Biochemist: How does a small helical protein grip a surface that mixes aromatic rings, charged side chains and exposed backbone? The target is an oxidized purine nucleoside triphosphate hydrolase from Calidithermus.

Target sequence: MIVCSDVLLFDRPNGRLGMGRKKRGVEVGKIQGYGGKLAPGETLAQCALRELLEEAGVRAKEQNLWYVAHLTFEFPHKPEWSQVVHVFRLEHWEGEPQETEEMAPVWCDLRALPYQEMWDDARYWMPRVLEGRKVRMRFVYGEDNQTVARAEHEEWPS

Starting binder, 84 residues: GKASEEELQAVIDKAQALIRDGVDDGLEAAILELLRKDLEAWPVLLDRVQELPTRSRASAERKARVIRSLNRAQGAVAEAREAQ

Predicted complex (target, then binder):
Amino acid sequence: MIVCSDVLLFDRPNGRLGMGRKKRGVEVGKIQGYGGKLAPGETLAQCALRELLEEAGVRAKEQNLWYVAHLTFEFPHKPEWSQVVHVFRLEHWEGEPQETEEMAPVWCDLRALPYQEMWDDARYWMPRVLEGRKVRMRFVYGEDNQTVARAEHEEWPS
Amino acid sequence: GKASEEELQAVIDKAQALIRDGVDDGLEAAILELLRKDLEAWPVLLDRVQELPTRSRASAERKARVIRSLNRAQGAVAEAREAQ
Repeated sequence: MIVCSDVLLFDRPNGRLGMGRKKRGVEVGKIQGYGGKLAPGETLAQCALRELLEEAGVRAKEQNLWYVAHLTFEFPHKPEWSQVVHVFRLEHWEGEPQETEEMAPVWCDLRALPYQEMWDDARYWMPRVLEGRKVRMRFVYGEDNQTVARAEHEEWPS
Repeated sequence: GKASEEELQAVIDKAQALIRDGVDDGLEAAILELLRKDLEAWPVLLDRVQELPTRSRASAERKARVIRSLNRAQGAVAEAREAQ
């Protein structure tokens, strides 16, 4: 299964969440965190920071990444899309998000996320992350590969 | 197997001693041993280490090193499982 890291930028003083609008690929038009596939020999944290730099021109330190979600995505009708995404939160970084070939930065109101412009799974797990809770969930997408057919909470290790 | 609270706390105690006092009592080996047993312990360990207080620049730097060690250990164990 494909393994990805993803990063959400929390600008708490200004009450906003930093994400990006995808400019190309199968997710074009969706608002999502910065991230991508784990490269060989790369840790999850290294992947998160590399993708953040590539997609938004932002630098950060590994010690400022907080692990917030383990998300399993199953696509029965497009199995090659199936993946595990490890989501990190950042509250401290260097620079400002810049538009790149892959992403256009979007600042979203922390209290009113644009779920209609995000993947359908986001409405299930983002509220918990915004409350400061960790998430472990499995999603099964439906026939259209756009709508969640099943969402299941999984147990965290104690 | 699954990590017990006692096993998790033993690793955290070693991390705290290193961060607070600069005393390294086999932390890296303890992390690897625990993660080989239960890789899902990594997010719990990471969270607890990040919550540990630092009172000086030196302790903050040691904490950063511990976090990087945790991340590398997770990567090494996950990669070893993939190669099976």

Structural biologist: It has to cover the greasy parts without leaving polar groups unpartnered, and it brings mainly helices 3 and 4 to the job. Every structure and outcome here is a computational prediction, not an assay result.

Biochemist: Each trial builds on the parent sequence, the best so far. What does the binder swap E51R do to target engagement?

Structural biologist: Stronger engagement is predicted, so R51 joins the parent sequence. Both glutamate and arginine lie against the target's W66 from helix 3. Arginine may suit it better because a positive charge interacts favorably with an aromatic face.

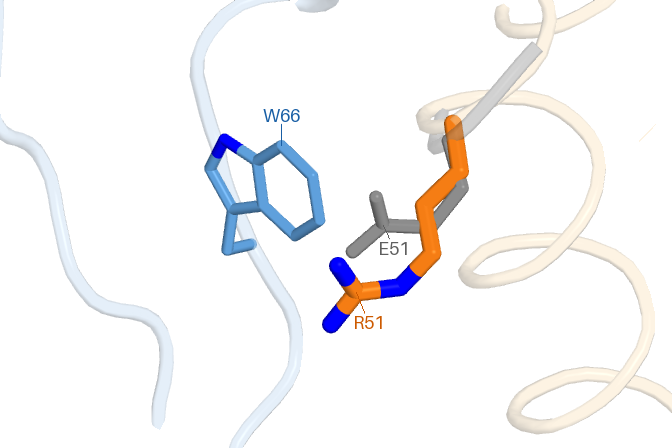
E51R beside target W66, with the old side chain gray, the new one orange and target residues blue. Dashes in these pictures mark polar contacts in a single prediction; only those that persist from model to model count as bonds in the text.

Biochemist: Is binding lower or higher after W42H/A64S?

Structural biologist: Much lower in the prediction, so we keep the parent. W42 in helix 3 covers the target's L44, Y67 and F88, while A64 in helix 4 touches its Q63. The variant has no reliable docked position. A smaller, more polar histidine plausibly covers that hydrophobic patch poorly, but the serine could contribute too.

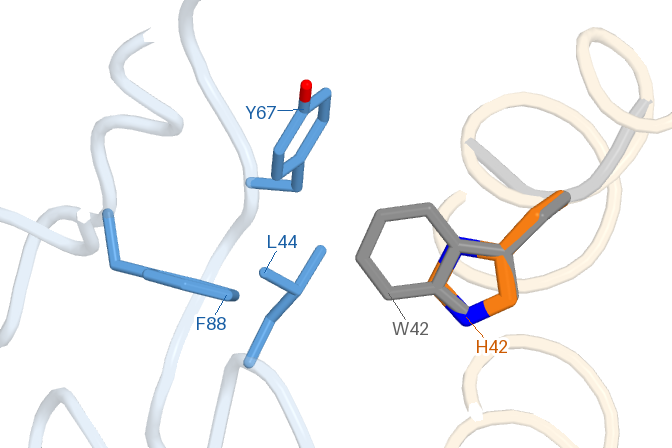
W42H, overlaid on the parent's pose, with target L44, Y67 and F88.

Biochemist: Is P43A/L46M expected to increase affinity?

Structural biologist: No, a large decrease is expected, and the pair is dropped. In helix 3, P43 rests against the target's Y67 and W156, and L46 only grazes Y67. The variant cannot be placed with confidence. Proline's ring may fit those aromatics better than alanine's methyl group, though neither swap is isolated.

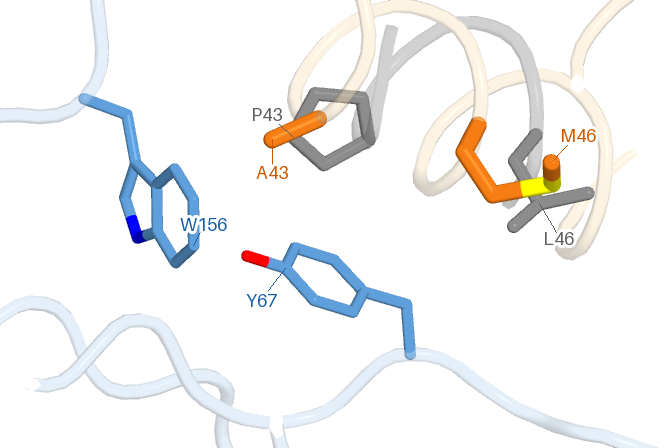
P43A/L46M with target Y67 and W156.

Biochemist: Can I order L8R/E40D without worrying about losing binding?

Structural biologist: Binding is predicted to improve, and both swaps carry forward. In helix 1, leucine hardly reaches the target's S158, whereas arginine lies against it and hydrogen-bonds to its backbone. In helix 3, the shorter D40 keeps glutamate's salt bridge to target R136 and its contact with P157. The new hydrogen bond is a tempting explanation, but the credit belongs to the pair.

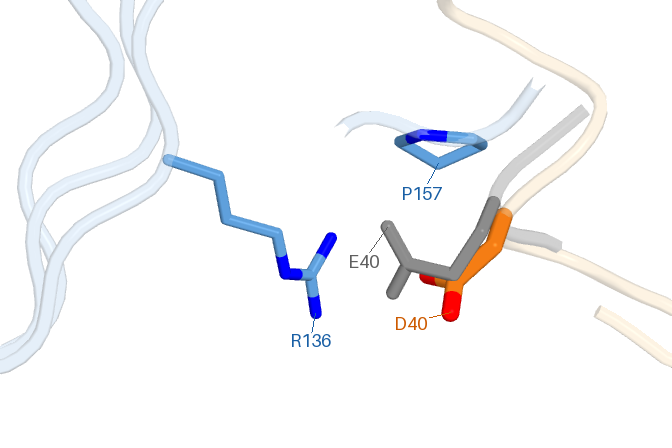
E40D with target R136 and P157.

Biochemist: True or false: Q50I would cost some binding.

Structural biologist: True, a large loss is predicted, and Q50 stays. This helix 3 glutamine leans on the target's W66 and hydrogen-bonds to the backbone of L65. With isoleucine, no dependable binding arrangement emerges. Its side chain cannot hydrogen-bond, which probably leaves that backbone unsatisfied.

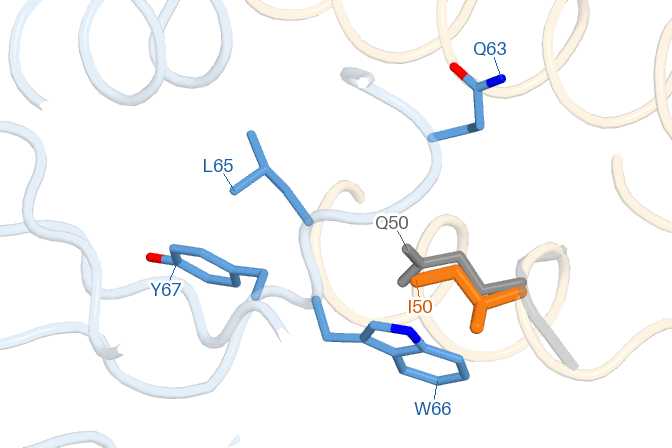
Q50I, overlaid on the parent's pose, with target Q63, L65, W66 and Y67.

Biochemist: What would Q50R do to engagement?

Structural biologist: Weaker engagement is predicted, so glutamine stays again. Arginine still touches the target's W66, but bonds to the backbone of Q63 instead of L65. Keeping a donor may be why it fares better than isoleucine, while glutamine's length seems the closer match.

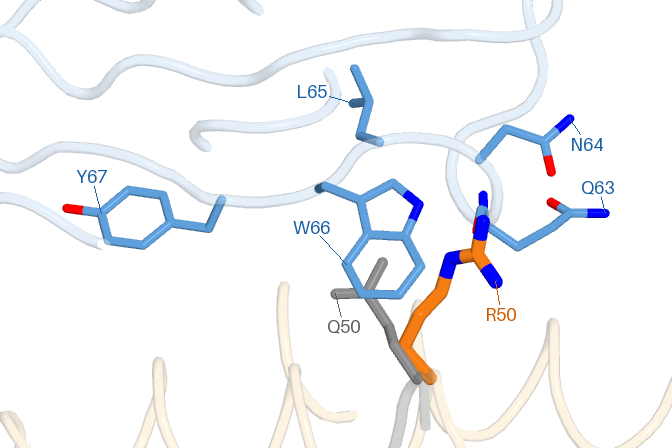
Q50R with target Q63, N64, L65, W66 and Y67.

Biochemist: Does R51L leave binding lower or higher?

Structural biologist: Predicted binding is much lower, and we retain R51. Leucine still contacts the target's W66 and removes a positive charge near its K134, which might have seemed helpful. Since glutamate, arginine and leucine all touch W66, contact alone cannot explain their differences. I infer that this spot prefers a long side chain with a polar tip, ideally a cation.

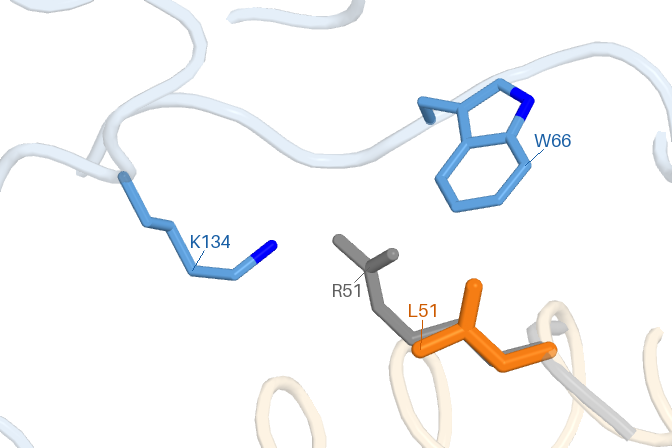
R51L with target W66 and K134.

Biochemist: Should we expect I67L/E79G to raise affinity?

Structural biologist: No, a decrease is expected, and neither is kept. Both sit in helix 4. Leucine touches the target's Q63 as isoleucine does, while glycine loses a faint contact with target G41. Binder Q50 gains a hydrogen bond to the Q63 backbone, but R8 stops resting against S158. Glycine may also loosen the helix, and the cause remains unresolved.

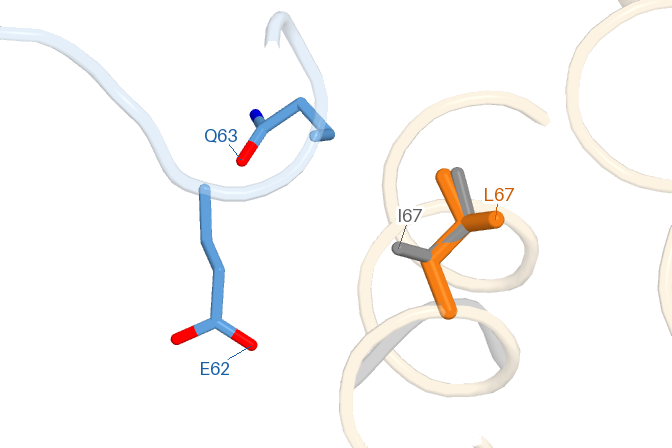
I67L with target E62 and Q63.

Biochemist: Could I order R8E/D40K and keep my binding?

Structural biologist: No, binding likely drops sharply, so the parent stands. E8 loses arginine's hold on the target's S158, and binder V44 loses contact there too. K40 touches target R136, but puts like charges together where aspartate makes a salt bridge. Either charge reversal could do damage.

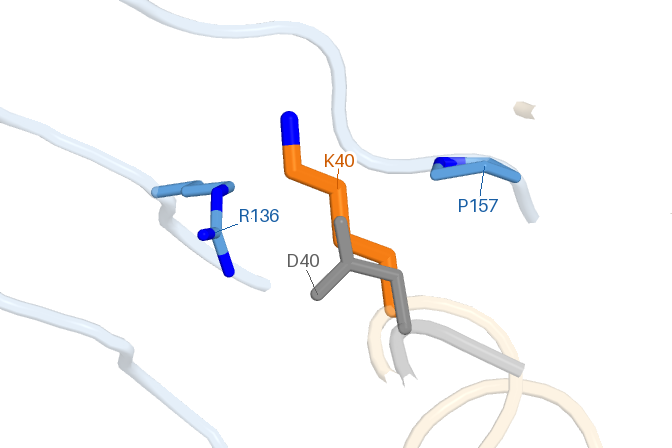
D40K with target R136 and P157.

Biochemist: True or false: R48S would give up some binding.

Structural biologist: True, the predicted loss is large, and R48 stays. From helix 3, arginine hydrogen-bonds to the backbone of target S158, which serine seems too short to reach. Elsewhere, binder R68 loses contact with target E62, and a new hydrogen bond from binder Q74 to the target's L44 backbone apparently cannot compensate.

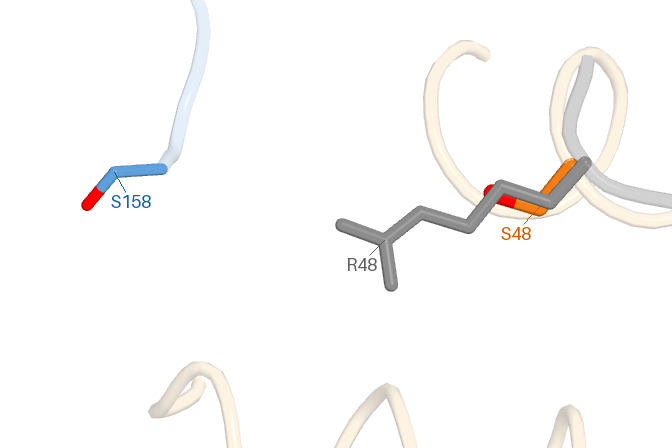
R48S with target S158.

Biochemist: What is your prediction for R8F/Q74N?

Structural biologist: Probably much weaker engagement, so both are set aside. Phenylalanine touches the target's S158 without arginine's hydrogen bond, and binder V44 loses its S158 contact. In helix 4, the shorter N74 only brushes target L44, where glutamine sits snugly. Either change could be responsible.

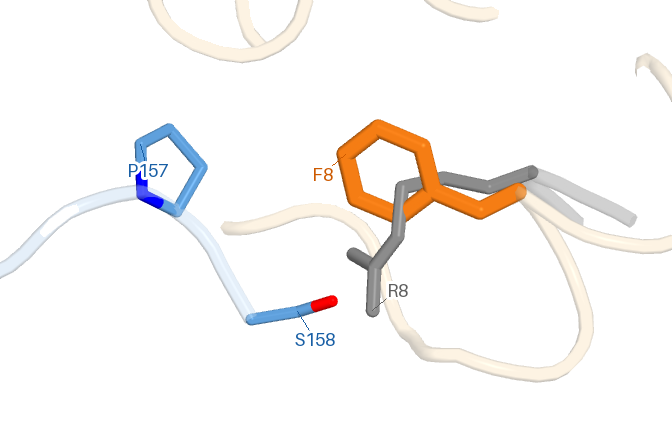
R8F with target P157 and S158.

Biochemist: And with R8T alone, is binding lower or higher?

Structural biologist: Much lower, by the prediction, so R8 remains. Threonine makes no lasting target contact, and binder V44 loses both P157 and S158, although binder N71 gains contact with target A45. This isolates position 8. Arginine seems to combine reach with hydrogen bonding, and since S158 ends the modelled chain, a terminal carboxylate may attract it too.

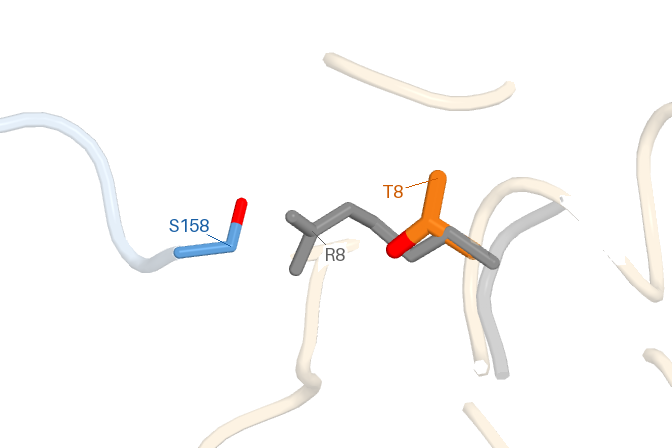
R8T with target S158.

Biochemist: Is K37P expected to increase affinity?

Structural biologist: Yes, an increase is expected, and P37 enters the parent sequence. Neither lysine nor proline holds a contact with the target, so contacts do not explain the gain. Proline might stiffen this binder loop just ahead of helix 3.

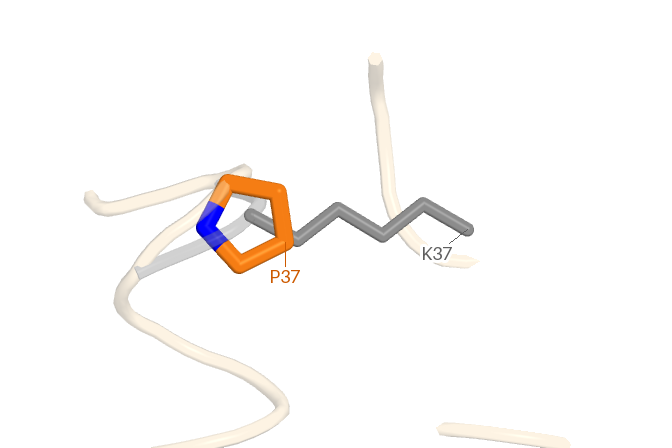
K37P, with no target residue close enough to draw.

Biochemist: Can I order D40K/R72V without risking binding?

Structural biologist: No, binding likely falls a long way, and the pair is discarded. The parent's D40 pairs with target R136, while R72 in helix 4 just skims target T43. The variant's placement is uncertain. Both trials containing D40K fare badly, consistent with charge repulsion, but each includes another swap.

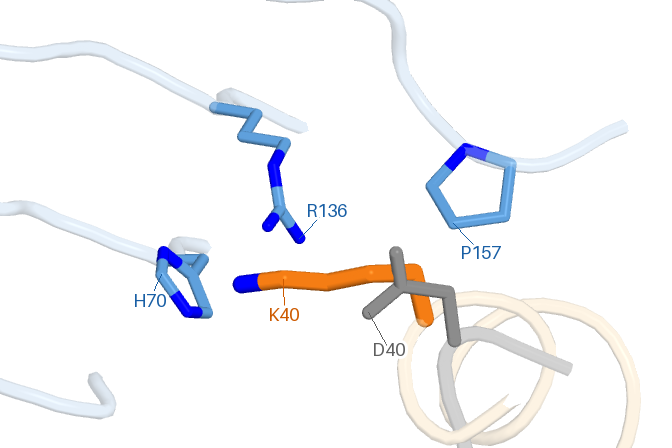
D40K, overlaid on the parent's pose, with target H70, R136 and P157.

Biochemist: True or false: R20E would cost binding.

Structural biologist: False, predicted binding is about the same, and the parent is unchanged. This helix 1 position has no persistent target contact with either residue, which presumably explains why it tolerates a charge reversal.

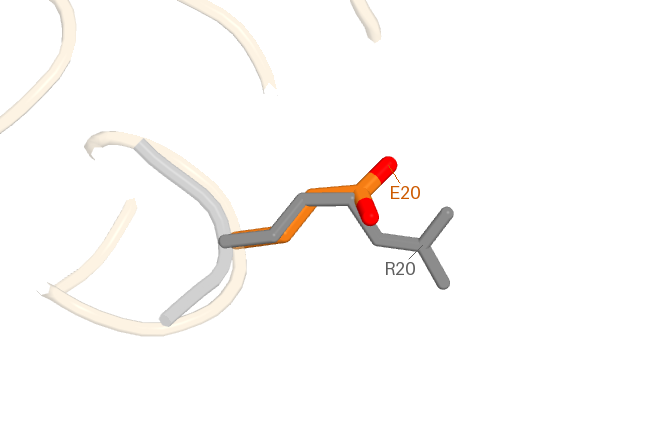
R20E, with no target residue near enough to show.

Biochemist: How would A76E affect engagement?

Structural biologist: Probably no real change, so we keep A76. Neither residue engages the target from this helix 4 position. Binder R51 is no longer close to target K134, but separating those like charges brings no evident benefit.

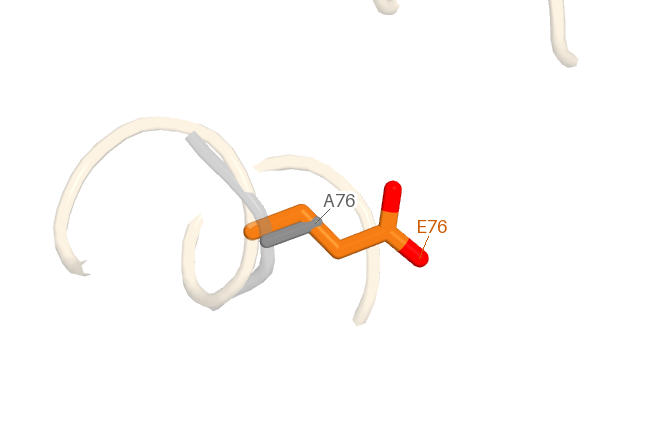
A76E, with no target residue within drawing range.

Biochemist: Is binding lower or higher after R57S/R81L?

Structural biologist: Higher in the prediction, and both swaps are adopted. These helix 4 positions have no stable target contacts before or after, although binder P43 now also touches target P157. Removing the positive charges could act indirectly, but the contacts give no clear explanation, and neither swap can be credited alone.

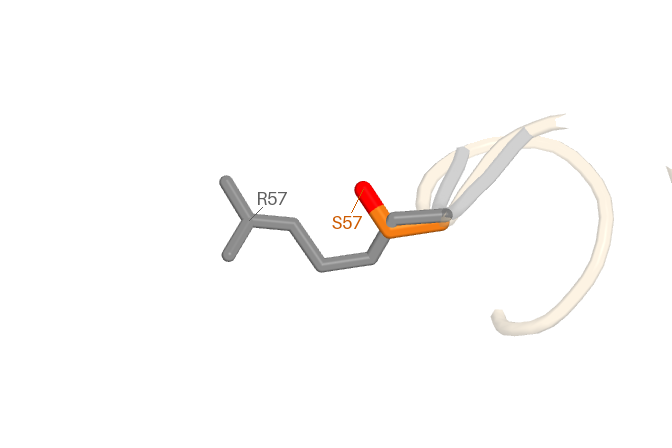
R57S, with no target residue close enough to draw.

Biochemist: Which design comes out best overall?

Structural biologist: The one carrying L8R/K37P/E40D/E51R/R57S/R81L. Its predicted binding is far better than the starting design's, and its interface is modelled with confidence.

Final sequence: GKASEEERQAVIDKAQALIRDGVDDGLEAAILELLRPDLDAWPVLLDRVQRLPTRSSASAERKARVIRSLNRAQGAVAEALEAQ

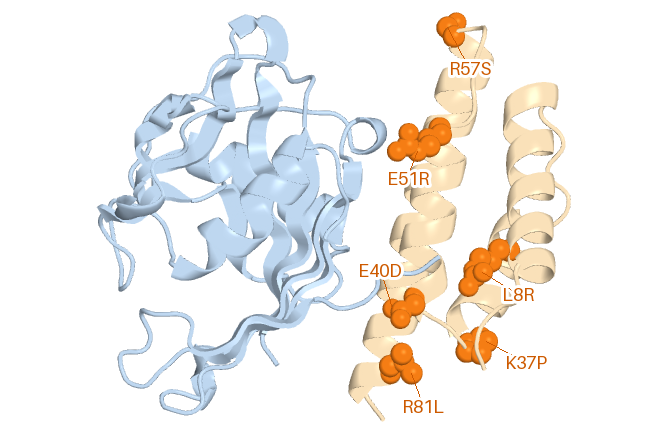
The final complex, with the target pale blue, the binder pale orange and side chains that differ from the start as orange spheres.

Biochemist: So what does this target want from a binder?

Structural biologist: The predictions favor a hydrophobic center with well-placed polar partners around it. On helix 3, bulky W42 covers the target's L44 and Y67, P43 fits against Y67, W156 and P157, and V44 meets P157 and S158. The acids D40 and D47 pair with target R136 and K134. Helix 4 adds A64 and I67 against target Q63, R68 and N71 at E62, and Q74 against L44. Support for these choices comes from contacts or paired swaps.

Single swaps make a firmer case for glutamine at binder position 50, bonding to the target's Q63 and L65 backbone, for arginine at 51 against W66, and for proline in the loop at 37. They also favor arginines at 8 and 48, long enough to reach the backbone of target S158, although the R48 bond is not among the final model's main contacts.

The predictions argue against shortening those two arginines or putting purely hydrophobic side chains at 50 or 51. More tentatively, they discourage shrinking W42 or P43, or pointing a positive charge at the target's R136.